Substitutions in a nanobody against a MADS-box protein

The surface covered by this nanobody was a largely hydrophobic patch of β-strands, with an acidic side chain among them and a helix alongside. It belonged to a MADS-box domain-containing protein from the flowering-plant group Mesangiospermae. All the structures and binding effects described here were computed, and none was measured.

The target sequence was: MGRGKIAIERIDNTTNRQVTFSKRRGGLMKKARELAILCDADLALIVFSSTGRLYDFTSSSGMEAILERYQENPEL

The starting nanobody was: EVQLVESGGGLVQPGRSLTLSCAASGFISNFDILGWYRQAPGKQRELVAAIVPRITLYADSVKGRFTISRDNAKNSIYLQMNSLRPEDTALYYCAAYRFSTRVWYWGQGTQVTVSS

Predicted structure:
Amino acid sequence: MGRGKIAIERIDNTTNRQVTFSKRRGGLMKKARELAILCDADLALIVFSSTGRLYDFTSSSGMEAILERYQENPEL
Amino acid sequence: EVQLVESGGGLVQPGRSLTLSCAASGFISNFDILGWYRQAPGKQRELVAAIVPRITLYADSVKGRFTISRDNAKNSIYLQMNSLRPEDTALYYCAAYRFSTRVWYWGQGTQVTVSS
């Protein structure tokens, strides 16, 4: 009964890569939502899979408002 | 609602260039992501290039050879394809996406065939 730490490098097996992407993307979306709510943070998340499928999330301010602020600060 | 119509596909020899065009029936400035996808027979549709706010993205297989661009005045999106290879053979789709609605709009596609 032990948990091994996965090395952070490219996963070569396509099936394992897709499964890992789904799981980690789901966890990332959950953490982003929690951060926005718990900390009143303003954030946007845009993810393209390796085949180009798009997943996105924005806090209550909305994507347009967040992007407008981002574009005002091009050298962050 | 917008309609997207691709053009510029055809049969070309390896090493040659093509420019694909995508005409939109509405303002492309109303969309947050503009892109080109392709699908070869028996394969999944894959991203080729996309314009995302402040960022232009390319698939690794086309980086350095293909260039996506837009002309808001003409409501058009372009894909310049240089140094074409047989593996670039596919049906190419123009796509547009808006974050607020989470709706993708797709064209019917234009065929690109690279063969000697």

Residues are numbered sequentially along each chain, not by an antibody convention. At the outset, the binder's Ile33, Leu47, Val52 and Leu57 gathered around target Phe48, while its Tyr97 and Trp104 lay against target Leu54. Its CDR2 and CDR3 loops also reached the helix. Each design was made from the best one so far, which we will call the baseline.

Design 1. For the binder in complex with the target, Pro53→Thr in CDR2 was predicted to enhance affinity. Proline had rested on Leu67 of the target helix. Threonine kept that contact and added target Gln71, while binder Ile55 settled against target Tyr70. The wider helix contact, or release from proline's rigid backbone, may have outweighed the hydrogen bonds lost at target Asp56. This became the baseline.

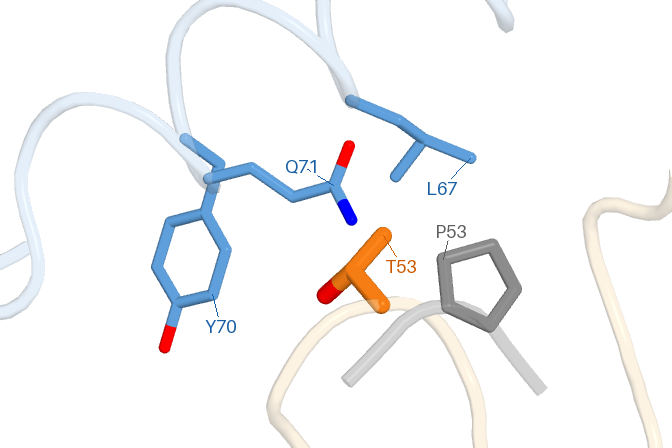
Pro53→Thr beside target Leu67, Tyr70 and Gln71, with the old side chain gray, the new one orange and target residues blue. Only one of the repeated predictions is pictured each time, with dashes for its possible hydrogen bonds; the text counts only contacts that most of the models share.

Design 2. Carrying Leu57→Asp in CDR2, the binder was expected to attach less firmly. Leucine had packed against target Phe48, which aspartate only grazed, and binder Ile55 lost target Tyr70. A short, charged side chain that prefers water was probably a poor cover for an aromatic ring. Leu57 stayed.

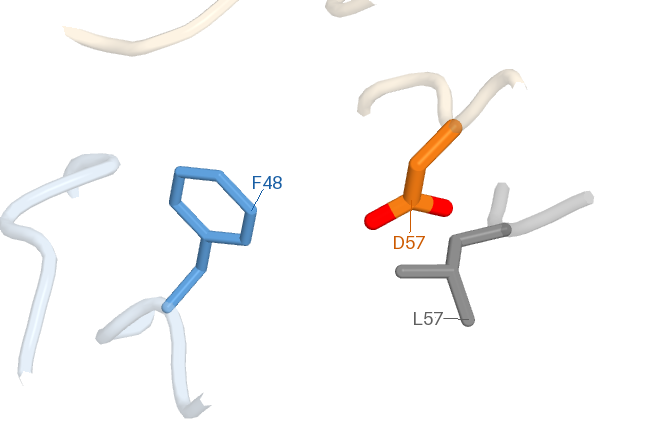
Leu57→Asp beside target Phe48.

Design 3. Next came Phe31→Leu and Asp32→Ser in CDR1, and modelled binding was enhanced by them. Phenylalanine had found no lasting partner, whereas leucine lay along target Glu64, Leu67 and Glu68. Serine made no steady contact, but it removed a negative charge from beside target Glu64. Better packing and less repulsion were both plausible causes, and the pair was carried forward without being separated.

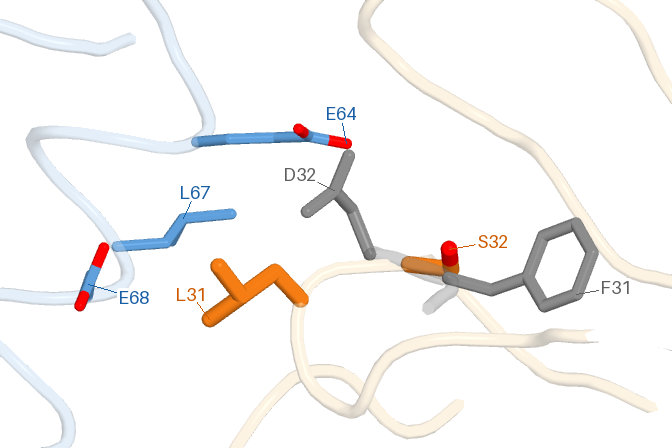
Phe31→Leu and Asp32→Ser near target Glu64, Leu67 and Glu68, with the old binder laid onto the new pose.

Design 4. The variant with Thr53→Ile in CDR2 and Phe99→Lys and Arg102→His in CDR3 showed a large loss in predicted affinity. In the baseline, Thr53 had touched the helix, Phe99 had nestled among target Ile46, Asp56, Met63 and Leu67, and Arg102 had formed a salt bridge with that aspartate. The variant could not be placed reliably, so its contacts were unknown. A charge in a mostly oily site and a weakened salt bridge were reasonable suspects. The baseline stood.

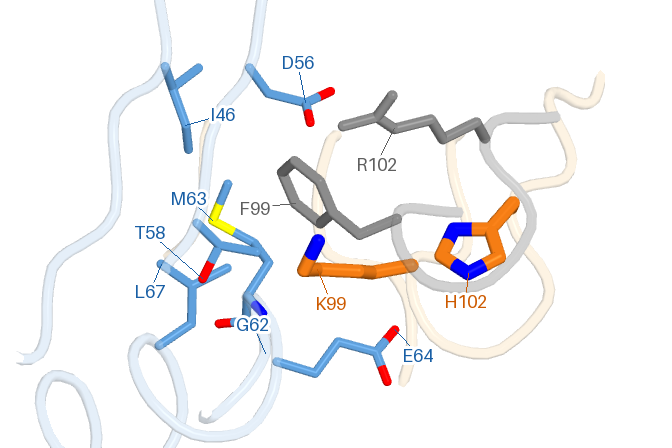
Phe99→Lys and Arg102→His near target Ile46, Asp56, Met63 and Leu67, with the variant laid onto the earlier design's pose.

Design 5. With Thr53→Ala in CDR2 and Tyr97→Phe and Val103→Thr in CDR3, the binder ranked alongside the baseline in predicted binding. Alanine kept target Gln71 but gave up Leu67 and Tyr70. Phenylalanine still lay on target Leu54, without tyrosine's hydrogen bond to target Asp56, and position 103 had no stable contact either way. Unless the effects cancelled, neither lost hydroxyl seemed essential. None of these substitutions was adopted here.

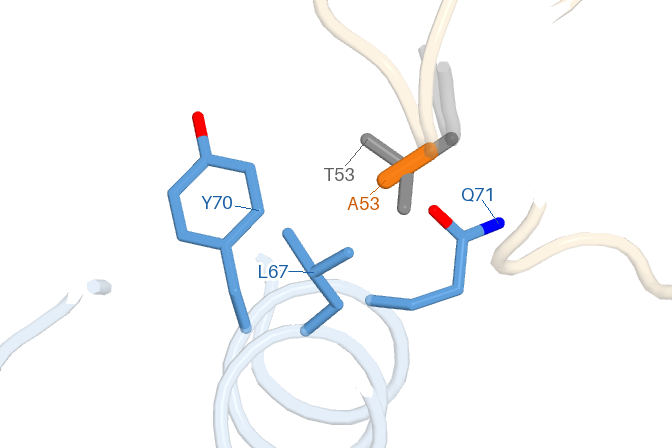
Thr53→Ala beside target Leu67, Tyr70 and Gln71.

Design 6. Placed in the baseline, Tyr97→Met in CDR3 appeared unfavorable to modelled binding. Methionine hardly reached target Leu54 and lost the hydrogen bond to target Asp56. Farther away, binder Leu31 came off the helix. Since phenylalanine had been tolerated in the previous design, the flat ring probably mattered more than the hydroxyl. Tyr97 was retained.

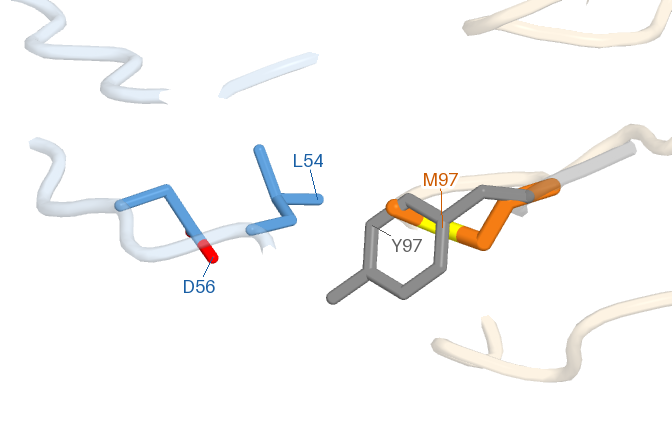
Tyr97→Met beside target Leu54 and Asp56.

Design 7. In the computed complex, Ile33→Met in CDR1 was an affinity-neutral change. Both the branched isoleucine and the more flexible methionine touched target Phe48 and Leu54, suggesting that either hydrophobic shape could cover this part of the strands. The baseline kept Ile33.

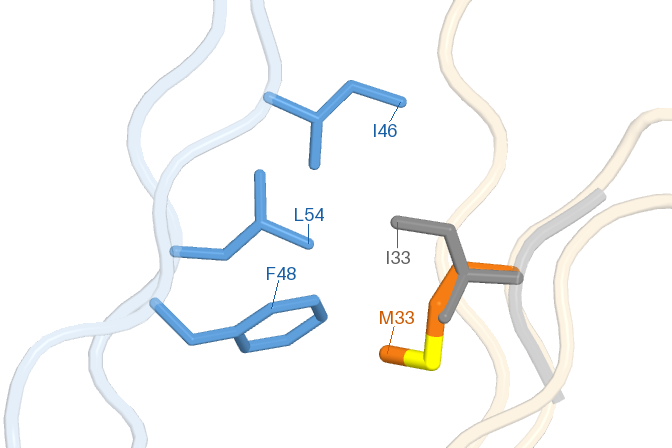
Ile33→Met near target Ile46, Phe48 and Leu54.

Design 8. Carrying Asn30→Val in CDR1 with Arg54→Leu and Leu57→Val in CDR2, the binder was predicted to hold the target less firmly. Arginine had packed against target Tyr70 and Pro74 and hydrogen-bonded to the backbone of Tyr70, Asn73, Pro74 and Leu76, where the helix gave way to a loop. Leucine, whose side chain cannot donate hydrogen bonds, found no lasting contact there. The smaller Val57 only brushed target Phe48, and position 30 remained at the fringe of target Gln71. Either CDR2 substitution could have explained the decline, and the design was set aside.

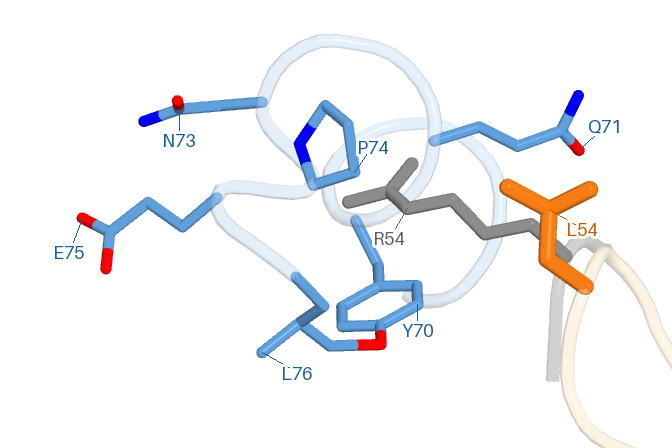
Binder Arg54→Leu near target Tyr70, Gln71, Asn73, Pro74 and Leu76.

Design 9. Here Leu57→Trp in CDR2 was examined, and predicted binding was enhanced by it. Leucine had reached only target Phe48, while tryptophan spanned both Phe48 and Ile46. Its broad indole ring presumably shielded more of the hydrophobic strand from water, consistent with the poor reach of aspartate and valine at this position. Trp57 joined the baseline.

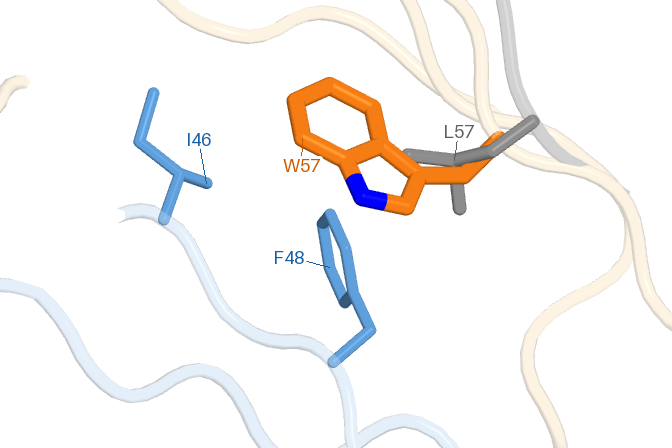
Leu57→Trp beside target Ile46 and Phe48.

Design 10. The CDR2 variant with Arg54→Val and Trp57→Met registered a loss in computed affinity. Valine made none of arginine's hydrogen bonds to the target backbone and scarcely met target Tyr70. Methionine held target Phe48 but not Ile46. Both losses may have contributed, and a backbone hydrogen bond gained between binder Leu47 and target Thr51 evidently did not make up for them. The baseline was unchanged.

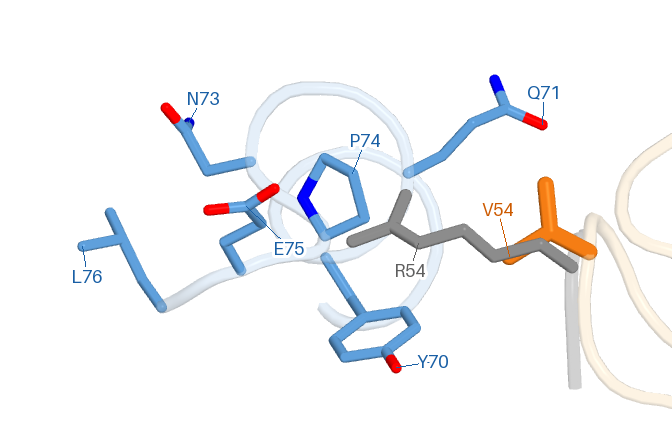
Arg54→Val near target Tyr70, Gln71, Asn73, Pro74 and Leu76.

Design 11. With Asn30→Ile in CDR1, Ile55→Leu in CDR2 and Tyr97→Phe in CDR3, the binder ranked above the baseline in predicted binding. Ile30 just grazed target Gln71, where asparagine had made no steady contact, and Leu55 lay on target Tyr70 as isoleucine had. Phe97 kept target Leu54 but gave up the hydrogen bond to Asp56. Elsewhere, binder Arg54 gained a hydrogen bond to the backbone of target Gln71, and binder Arg102 lost one to that of target Asp56. These small shifts did not clearly explain the gain. All three substitutions were carried forward.

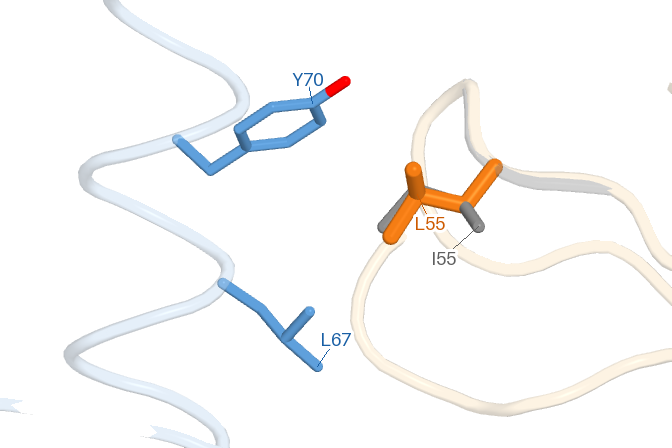
Ile55→Leu beside target Leu67 and Tyr70.

Design 12. Introduced together, Thr53→Gln in CDR2 and Phe97→Arg in CDR3 appeared strongly unfavorable to modelled binding. Locally, that was hard to explain. Glutamine kept threonine's contacts and added a hydrogen bond to the backbone of target Leu67, while arginine stayed on target Leu54 and formed a salt bridge with Asp56. However, the binder's framework Tyr37 lost its hold on target Gly52. Longer polar side chains may have disturbed the fit, or cost more to strip of water than their new bonds repaid. Neither was kept.

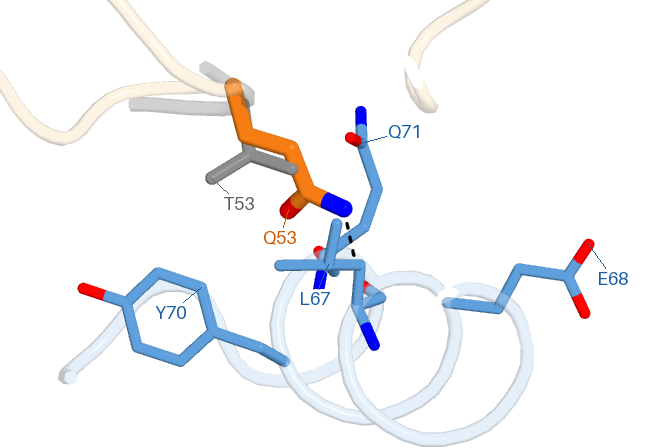
Thr53→Gln beside target Leu67, Glu68, Tyr70 and Gln71.

Design 13. For the bound nanobody, Phe99→Trp in CDR3 was predicted to be affinity-neutral. Tryptophan retained phenylalanine's contacts with target Ile46, Asp56, Met63 and Leu67 and added Leu54 and Glu64. Phenylalanine perhaps already filled the useful space, so that touching more residues brought no advantage. Phe99 stayed.

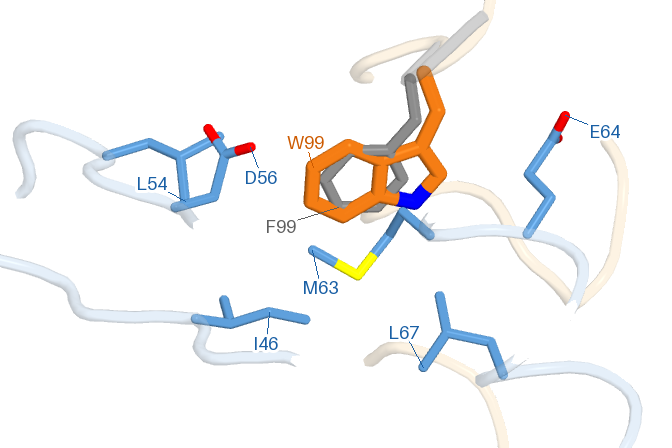
Phe99→Trp among target Ile46, Leu54, Asp56, Met63, Glu64 and Leu67.

Design 14. Carrying Trp104→Leu in CDR3, the binder was expected to attach far less firmly. Tryptophan had leaned on target Leu54, and its replacement made no stable contact. Packing was also lost between binder Tyr37 and target Gly52, and between binder Trp57 and target Ile46. So widespread an effect from one substitution suggested that the large ring helped seat the nanobody on the strands. Trp104 was retained.

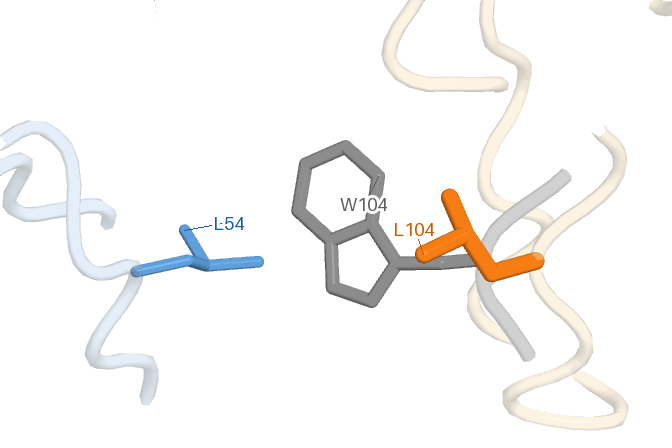
Trp104→Leu beside target Leu54.

Design 15. The variant combining Ala50→Tyr and Thr53→Val in CDR2 with Phe99→Val in CDR3 showed a large loss in computed affinity. Val99 touched target Met63 and Glu64 but no longer Ile46, Asp56 or Leu67. Tyr50 met target Phe48, as alanine had, while binder Trp57 lost both that residue and target Ile46. Val53 remained on the helix. An underfilled site at 99 and crowding by Tyr50 were both possible causes, though neither was tested alone. The baseline stood.

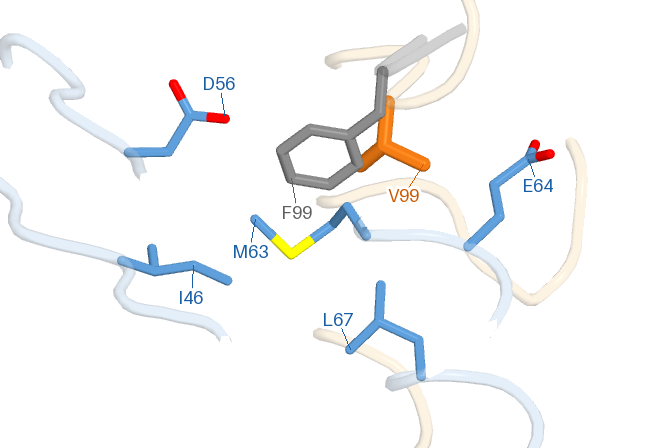
Phe99→Val among target Ile46, Asp56, Met63, Glu64 and Leu67.

Design 16. Here Arg54→Tyr and Leu55→Met in CDR2 were examined with Arg102→Tyr in CDR3, and predicted binding was greatly diminished. Tyr54 still lay against target Tyr70 and Pro74, but a hydrogen bond to Tyr70 replaced arginine's network along the target backbone. Met55 kept leucine's contact with target Tyr70. Tyr102 touched and hydrogen-bonded to target Asp56 but could not form the salt bridge. Neutral rings seemed poor stand-ins for one or both arginines, and the design was dropped.

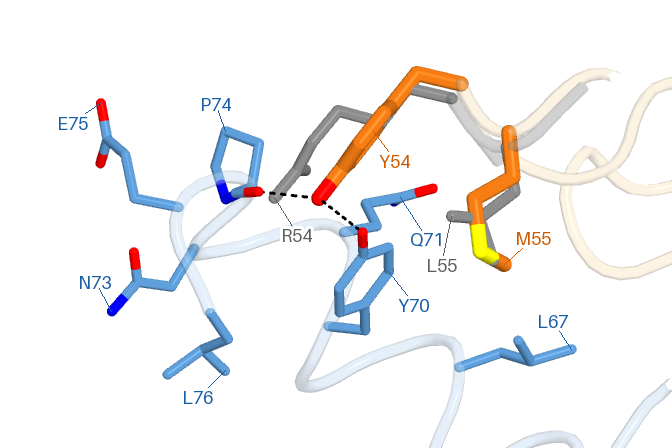
Arg54→Tyr and Leu55→Met near target Leu67, Tyr70, Gln71, Asn73, Pro74 and Leu76.

The best overall was Design 11, which carried Asn30→Ile, Phe31→Leu, Asp32→Ser, Pro53→Thr, Ile55→Leu, Leu57→Trp and Tyr97→Phe. It was predicted to bind far better than the starting nanobody, and its interface was modelled with confidence.

Its sequence was: EVQLVESGGGLVQPGRSLTLSCAASGFISILSILGWYRQAPGKQRELVAAIVTRLTWYADSVKGRFTISRDNAKNSIYLQMNSLRPEDTALYYCAAFRFSTRVWYWGQGTQVTVSS

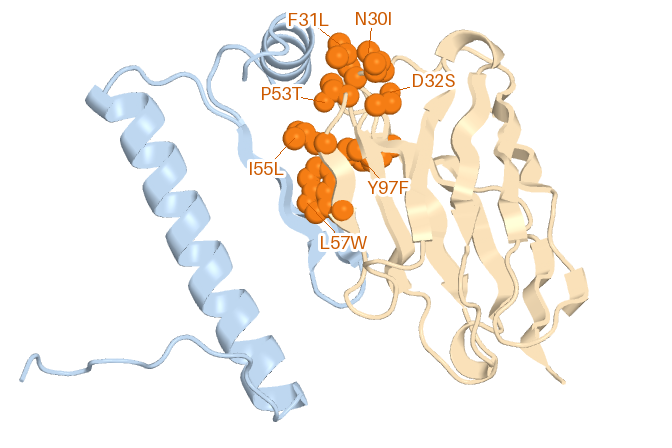
The whole final complex, with the target pale blue, the binder pale orange and the side chains that differ from the start as orange spheres.

What, then, did this target want from a binder? Over the strands, the predictions favored broad aromatic cover: binder Trp57 on target Ile46 and Phe48, binder Trp104 and a phenylalanine or tyrosine at 97 on target Leu54, and phenylalanine or tryptophan at 99 between strands and helix. Isoleucine or methionine served at binder position 33, with Tyr37, Leu47 and a small Ala50 completing that face. Along the helix, they favored binder Leu31 paired with an uncharged Ser32, threonine over proline at 53, and an aliphatic residue at 55. They also favored keeping two binder arginines, although these were only ever replaced alongside other substitutions: Arg54 for the target backbone at the end of the helix, and Arg102 for target Asp56.

The predictions argued against aspartate at binder position 57 and against giving up the rings at 97 and 104. With less certainty, because the substitutions came in groups, they also argued against positive charge at 97 or 99, a small side chain at 99 and a bulky one at 50.